Q: The target is a death domain-containing protein from Amphimedon queenslandica: MPNPELLMKKVPLQRDLLRLFNGQSDQWQTIGTGLGVSHSDLMPLPGQALNNLGMIFDRWLKAYKNVTWKAICNLCEDWDQLGQSKAKVAKFLESDRAHEEYGTKPDFDG

The starting design is a 73-residue minibinder: GISFPDELLEQFLRDFSRRELRSMYRKFARVVGEEVISSLSTQQLKNLFFLFYVEFDDDSDDDLRRAYRLVVN

The two are predicted to dock like this:
Amino acid sequence: MPNPELLMKKVPLQRDLLRLFNGQSDQWQTIGTGLGVSHSDLMPLPGQALNNLGMIFDRWLKAYKNVTWKAICNLCEDWDQLGQSKAKVAKFLESDRAHEEYGTKPDFDG
Amino acid sequence: GISFPDELLEQFLRDFSRRELRSMYRKFARVVGEEVISSLSTQQLKNLFFLFYVEFDDDSDDDLRRAYRLVVN
Repeated sequence: MPNPELLMKKVPLQRDLLRLFNGQSDQWQTIGTGLGVSHSDLMPLPGQALNNLGMIFDRWLKAYKNVTWKAICNLCEDWDQLGQSKAKVAKFLESDRAHEEYGTKPDFDG
Repeated sequence: GISFPDELLEQFLRDFSRRELRSMYRKFARVVGEEVISSLSTQQLKNLFFLFYVEFDDDSDDDLRRAYRLVVN
């Protein structure tokens, strides 16, 4: 299996974050807090959880501050209620699909 | 049918190459028919791609049909 450590410094695409966390979109407030992203302006309305999650990931990715798969893994480690997403993230980072999508080139030595 | 905010759809689609979008289009065209898929509005197609990619775990024909029905019904 591909080594997930090769992806730890890569910047996640929003599409992958949405797919992996969709099953726990009701946890968008926890995710926002764990990523250090402002979400006080987002309303906890029915049917808005995935939209709110999308806005949180967009804000996080645009913050340009340790926006890496390692940060996502740390988020899942820090919050026990994210166990479902934790499993999906771990499986994705070991997958051929992830390593084809993100490549294996180092991002850091530049 | 199911729909998502325009801003979310635009952000999501920026992560895809033309090849990836064409591949997803062809999967739906095979399952529901080219004439059907080509008749969808741009907005319907965006919602369909988002819904299928984000909320479905499998590329099965059943999942493709279910995603289609959720968007157009």

Where do they meet?

A: On a mostly helical patch of the target. Binder F50 and V54 rest against target L18 and L50, while binder F12, D15, F16, E20 and Y53 surround target R15. Binder Q11 hydrogen bonds to target Q14 and D58. All structures here are modeled, and the effects on binding are estimates, untested by experiment.

Q: Call the best design so far the parent sequence. D15W and D57Y replace binder D15, in helix 1, which touches target L13 and R15 and hydrogen bonds to the Q14 and R15 backbone, and binder D57, a loop residue grazing target R19 and K88. How does this mutant fare against the parent?

A: It is predicted to fare far worse. No reliable pose emerges. Tryptophan may be too bulky at 15 and cannot reproduce aspartate's hydrogen bonds, but either swap could contribute.

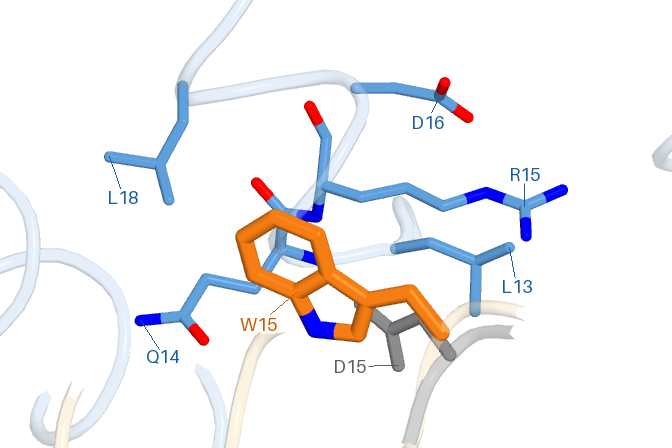
D15W is laid onto the parent's pose, with the old side chain gray, the new one orange, and target L13, Q14, R15, D16 and L18 blue. The close-ups each come from a single predicted structure, whose polar contacts are dashed; the description keeps to bonds found in a majority of the models.

Q: Binder R69, in helix 5, has no lasting contact with the target. Is binding impaired by R69N?

A: No, predicted binding is about the same. Asparagine makes no steady contact either, which probably explains it. The parent sequence keeps R69.

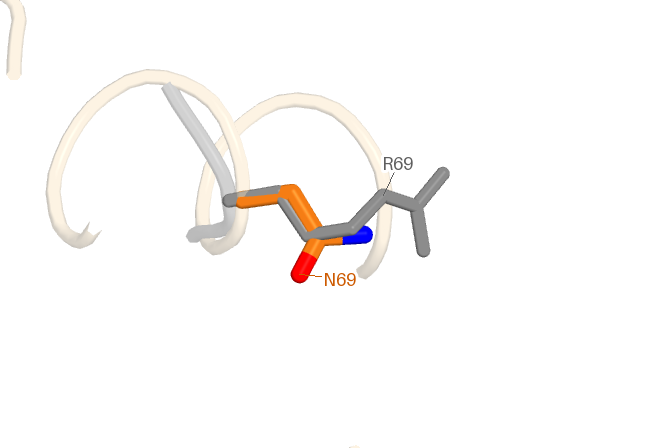
R69N is shown, with no target residue near enough to draw.

Q: Binder F50, in helix 4, lies against target L18 and L50. Does the F50Y mutant outperform the parent sequence?

A: No, it underperforms badly in the model. Tyrosine keeps target L50 but loses L18, although the backbone of binder F56 gains a hydrogen bond to target R19. The added hydroxyl probably suits this greasy patch poorly.

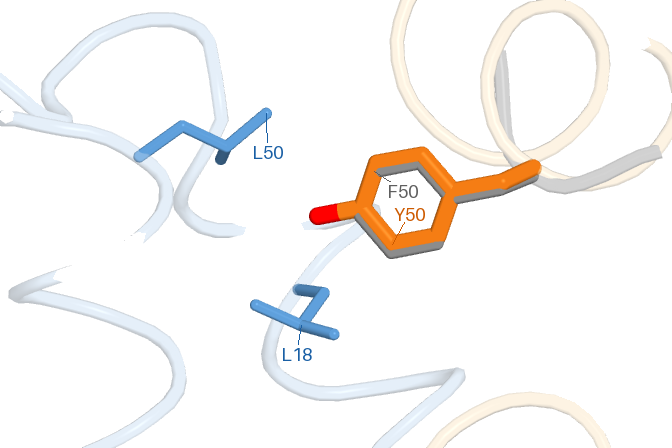
F50Y is shown beside target L18 and L50.

Q: D15W again replaces the aspartate that grips the target's backbone, now with E55N in helix 4, where glutamate brushes target N22 and L50. Does the pair tighten or loosen the modeled complex?

A: It loosens the modeled complex greatly, leaving no trustworthy pose. Suspicion falls on D15W, shared by two poor mutants, though neither isolates it.

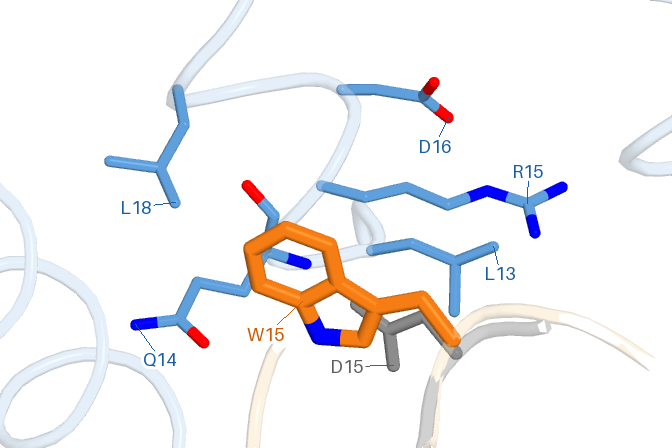
D15W is overlaid on the parent's pose near target L13, Q14 and R15.

Q: In helix 4, binder Y53 leans on target R15 and R19 and hydrogen bonds to D16 and R97, while binder F56 skims target R19. Would Y53F with F56A help or hurt?

A: Hurt, by prediction. Phenylalanine at 53 keeps the packing but loses both hydrogen bonds. Alanine still skims target R19, and binder F4 gains contact with target L50. The missing hydroxyl is a likely cause, though F56A may share the blame.

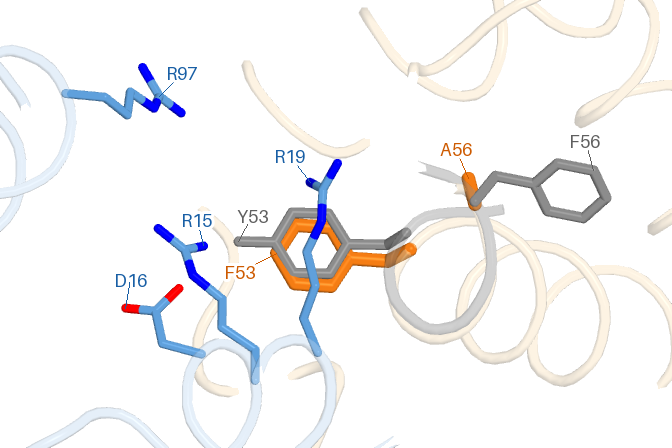
Y53F and F56A appear with target R15, D16, R19 and R97.

Q: F4L changes a loop residue lightly touching target L50 and N51, and F56N changes the ring skimming target R19. Is the pair harmful or helpful?

A: Very harmful, the model suggests. Leucine only grazes target N51, and the asparagine's backbone hydrogen bonds to target R19. Losing two aromatic rings may matter, but these small contact changes don't explain so large a drop.

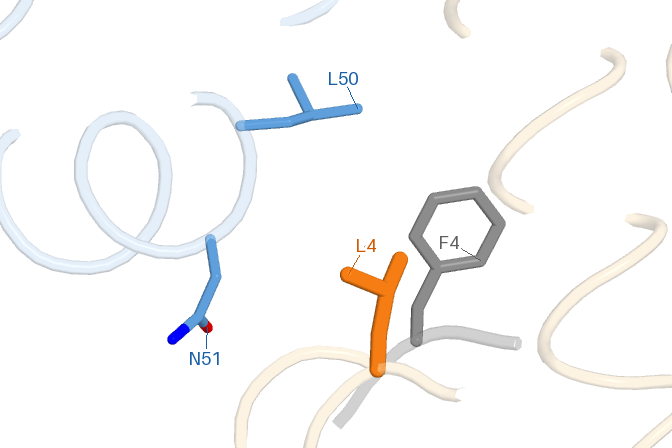
F4L is shown near target L50 and N51.

Q: Binder E20, in helix 2, forms a salt bridge with target R15. How does E20L fare together with F56I, at the edge of target R19?

A: Far worse in the prediction, with no dependable pose. Leucine cannot pair with arginine's positive charge, a plausible cause, although the swap at 56 is not ruled out.

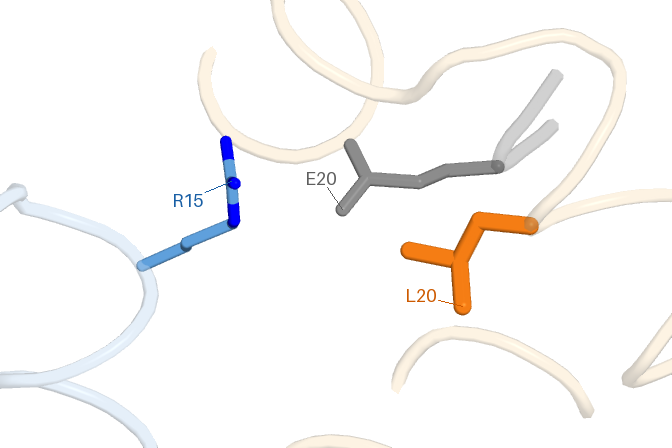
E20L is shown with target R15.

Q: Binder P5, in a loop, rests on target N51, and binder S23, in helix 2, has no steady target contact. Is binding impaired by P5S with S23R?

A: Not at all; predicted binding is enhanced, and both swaps enter the parent sequence. The backbone of binder S5 hydrogen bonds to target N51, while binder R23 has no lasting partner on the target. Replacing proline frees a backbone NH and relaxes the loop, which may help, but the credit cannot be divided.

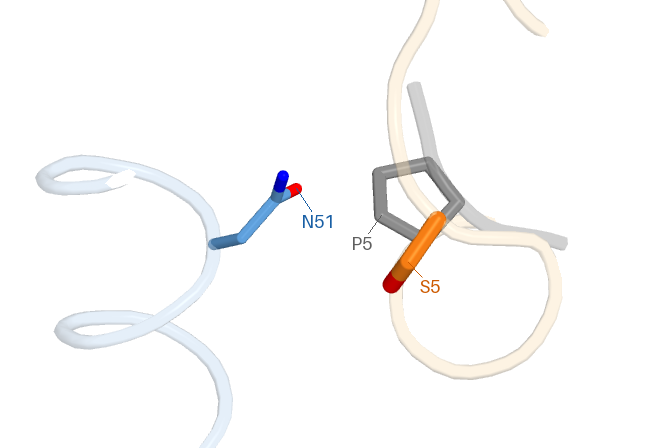
P5S is shown beside target N51.

Q: F50M replaces the ring lying on target L18 and L50. Does this mutant outperform the new parent sequence?

A: No, it is expected to underperform. Methionine scarcely reaches either leucine. Being hydrophobic seems insufficient here: a flexible chain probably fills the space less well than a flat ring.

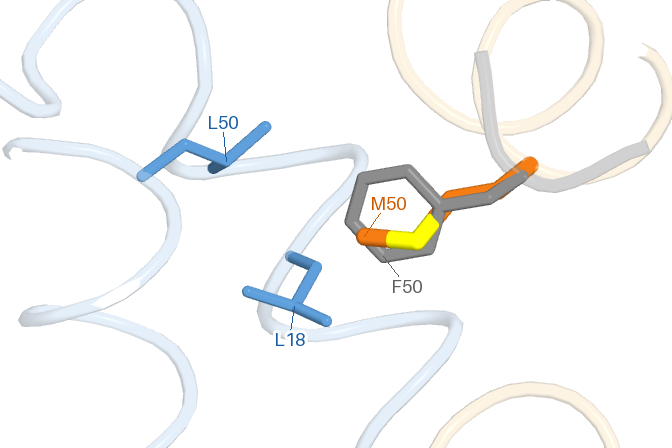
F50M appears with target L18 and L50.

Q: F50Y alters that same ring on the target's leucines, and F56L the one grazing target R19. Together, do they tighten or loosen the complex?

A: They loosen the computed complex sharply, and its pose is too uncertain to give contacts. That agrees with F50Y alone, so the hydroxyl may be explanation enough.

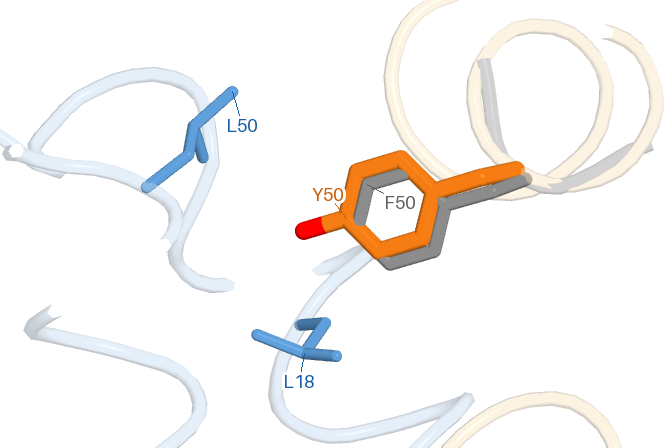
F50Y is drawn with target L18 and L50.

Q: D15G removes the side chain bonded to the backbone of target Q14 and R15, and F50L replaces the ring on target L18 and L50. Would they help or hurt?

A: Hurt, according to the model. Glycine retains only a backbone hydrogen bond to target R15, and leucine just brushes target L50. Binder L8 also shifts from target G54 to L50. Both swaps thin the interface, so both may contribute.

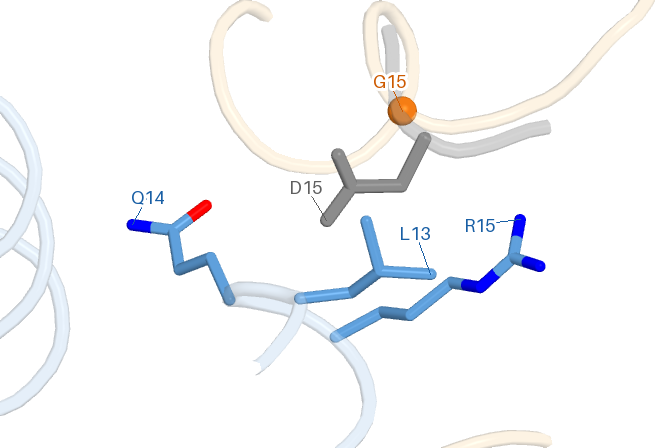
D15G is shown with target L13, Q14 and R15.

Q: Binder F4 makes only glancing contact with target L50 and N51. Is F4Y harmful or helpful?

A: Helpful, by prediction, and it joins the parent sequence. Tyrosine settles against target L50, although binder S5 loses its hydrogen bond to target N51. Firmer packing probably outweighs that loss, and this loop may accommodate a hydroxyl more easily than binder position 50 does.

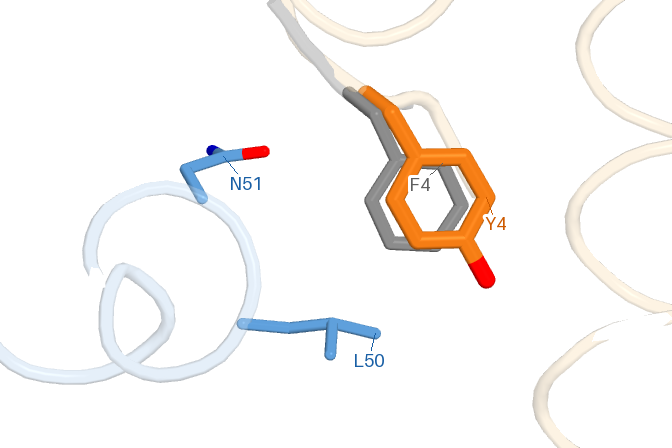
F4Y is shown beside target L50 and N51.

Q: Binder Q11, in helix 1, hydrogen bonds to target Q14 and D58 and also rests against D58. How does Q11R fare against the parent sequence?

A: It fares worse in the model. Arginine stays against target D58 and forms a salt bridge with it, but loses the bond to target Q14 and approaches the positive target K62. A neutral amide serving two partners seems to suit this mix of charges better.

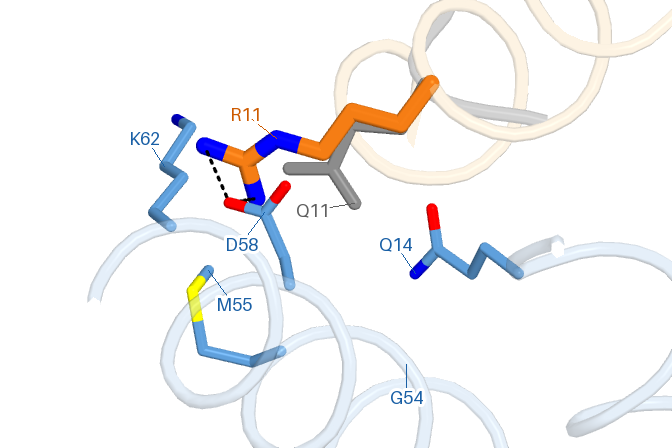
Q11R appears with target Q14, D58 and K62.

Q: Binder L48, in helix 4, makes no steady target contact, and binder D57 grazes target R19 and K88. Is binding impaired by L48A with D57P?

A: Yes, predicted binding is impaired. Alanine stays out of the interface, while proline's backbone hydrogen bonds to target R19. Lost packing within the binder or lost negative charge could be responsible; the contacts don't settle it.

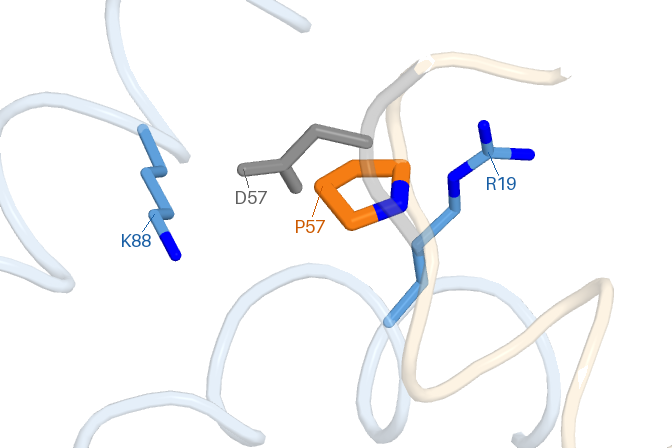
D57P is shown near target R19 and K88.

Q: Binder E7, in helix 1, brushes target M55, and binder E55 brushes target N22 and L50. Do E7Y and E55G tighten or loosen the complex?

A: They loosen the modeled complex greatly. Tyrosine lies against target M55 and D58 and hydrogen bonds to D58 and K62, glycine grazes target N22, and binder S5 regains its bond to target N51. However, binder Q11 loses its hold on target Q14 and D58. Tyrosine may displace a more valuable neighbor, and glycine may weaken helix 4.

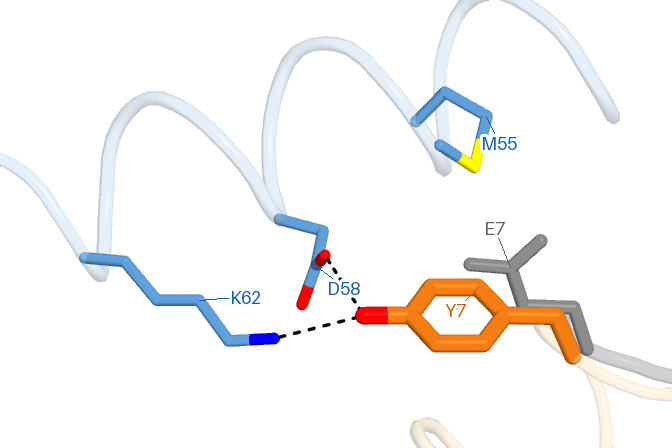
E7Y is shown with target M55, D58 and K62.

Q: Would E7S alone, replacing that glutamate at the edge of target M55, help or hurt?

A: Neither, really, in the prediction, so the parent sequence keeps E7. Serine has no lasting target contact, and binder E55 settles against target N22. The glutamate at 7 apparently contributes little.

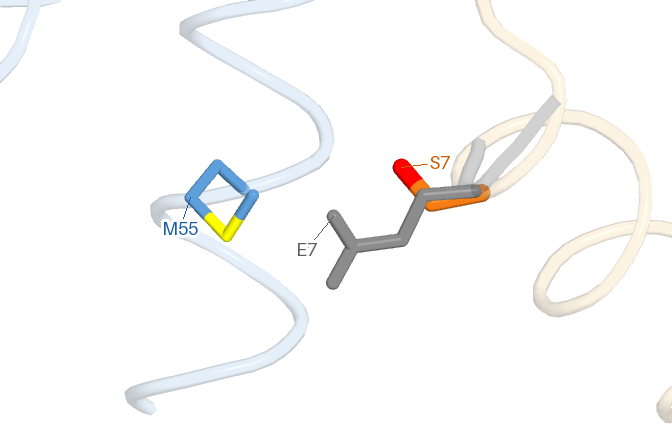
E7S is shown near target M55.

Q: Binder L8, in helix 1, now sits against target N51 and G54, and binder E55 lightly touches target N22 and L50. Is L8F with E55H harmful or helpful?

A: Very harmful, as computed. Phenylalanine keeps only target N51, while histidine touches as lightly as glutamate. Target L18 gains contact with binder F12 but loses binder F50. The larger ring may disturb the packing, although every mutant with a swap at 55 does badly too, always alongside another change.

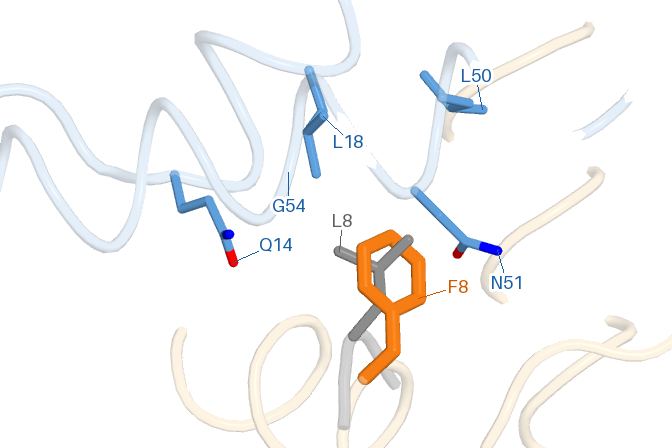
L8F appears with target L18, L50, N51 and G54.

Q: Does D57P alone, replacing the loop aspartate near target R19 and K88, outperform the parent sequence?

A: No, it is predicted to underperform. Proline rests on target R19, and binder S5 and F12 gain backbone hydrogen bonds to target N51 and Q14, respectively. Those gains don't explain a loss; perhaps the loop needs flexibility, or an acid near those basic residues. D57P could thus account for the earlier result with L48A.

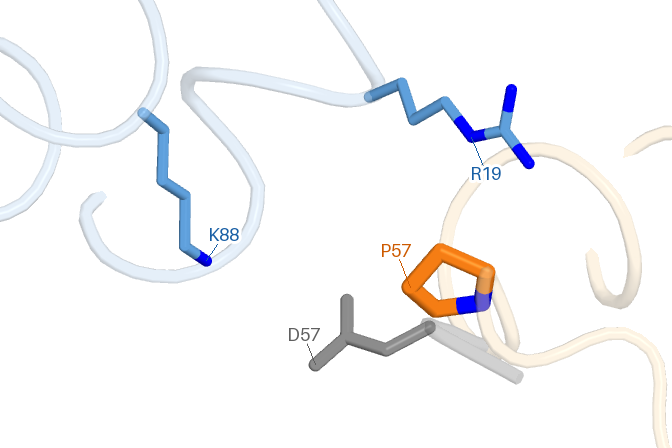
D57P is drawn beside target R19 and K88.

Q: Binder M24, in helix 2, and L51, in helix 4, both lack steady target contacts. How does M24K with L51V fare?

A: It fares better in the model, and both swaps enter the parent sequence. Neither new residue engages the target steadily. Elsewhere, binder S5 regains its bond to target N51, binder L8 reaches target L18, and binder D57 settles against target R19. A subtle repositioning may be responsible, but neither swap can be credited alone.

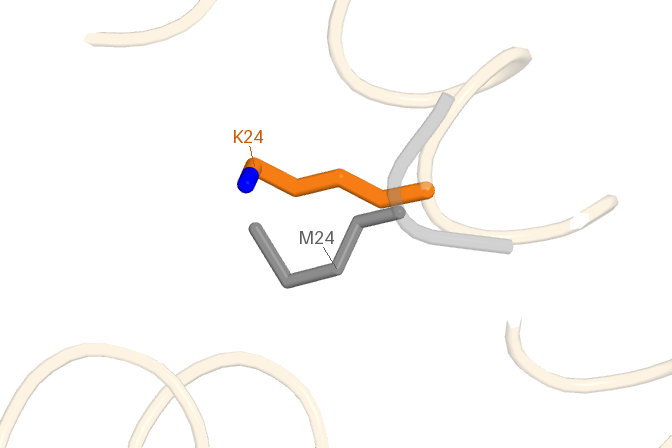
M24K is shown, with no target residue close enough to draw.

Q: Which design is best overall?

A: The one carrying F4Y, P5S, S23R, M24K and L51V, predicted to bind far better than the start: GISYSDELLEQFLRDFSRRELRRKYRKFARVVGEEVISSLSTQQLKNLFFVFYVEFDDDSDDDLRRAYRLVVN

Its interface is modeled with confidence and includes a salt bridge between binder D57 and target R19.

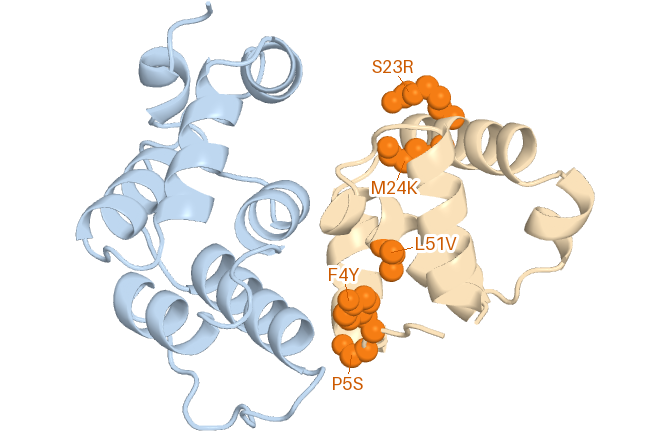
The whole final complex is shown with the target pale blue, the binder pale orange, and side chains that differ from the start as orange spheres.

Q: What does this target want from a binder?

A: The predictions favor enclosing target R15, with binder F12, F16 and Y53 supplying rings, E20 the opposite charge, and D15 hydrogen bonds to the target's backbone. They favor phenylalanine at binder position 50 over tyrosine, methionine or, in a paired swap, leucine. Binder L8 and V54 add packing on target L18, and binder Y4 on target L50.

Among polar residues, the models prefer glutamine at 11 for target Q14 and D58, aspartate over proline at 57 near target R19, and probably tyrosine at 53 for target D16 and R97. Binder S5, R23, K24 and V51 are favored too, though only on the evidence of pairs.

The predictions argue against tryptophan or glycine at 15, removing the acid at 20, and bulky rings at 7 or 8, all judged from paired swaps. Changes at 55 and 56 deserve similar caution, while E7S and R69N appear neutral. Extra contacts alone do not assure better predicted binding, especially when established ones are lost.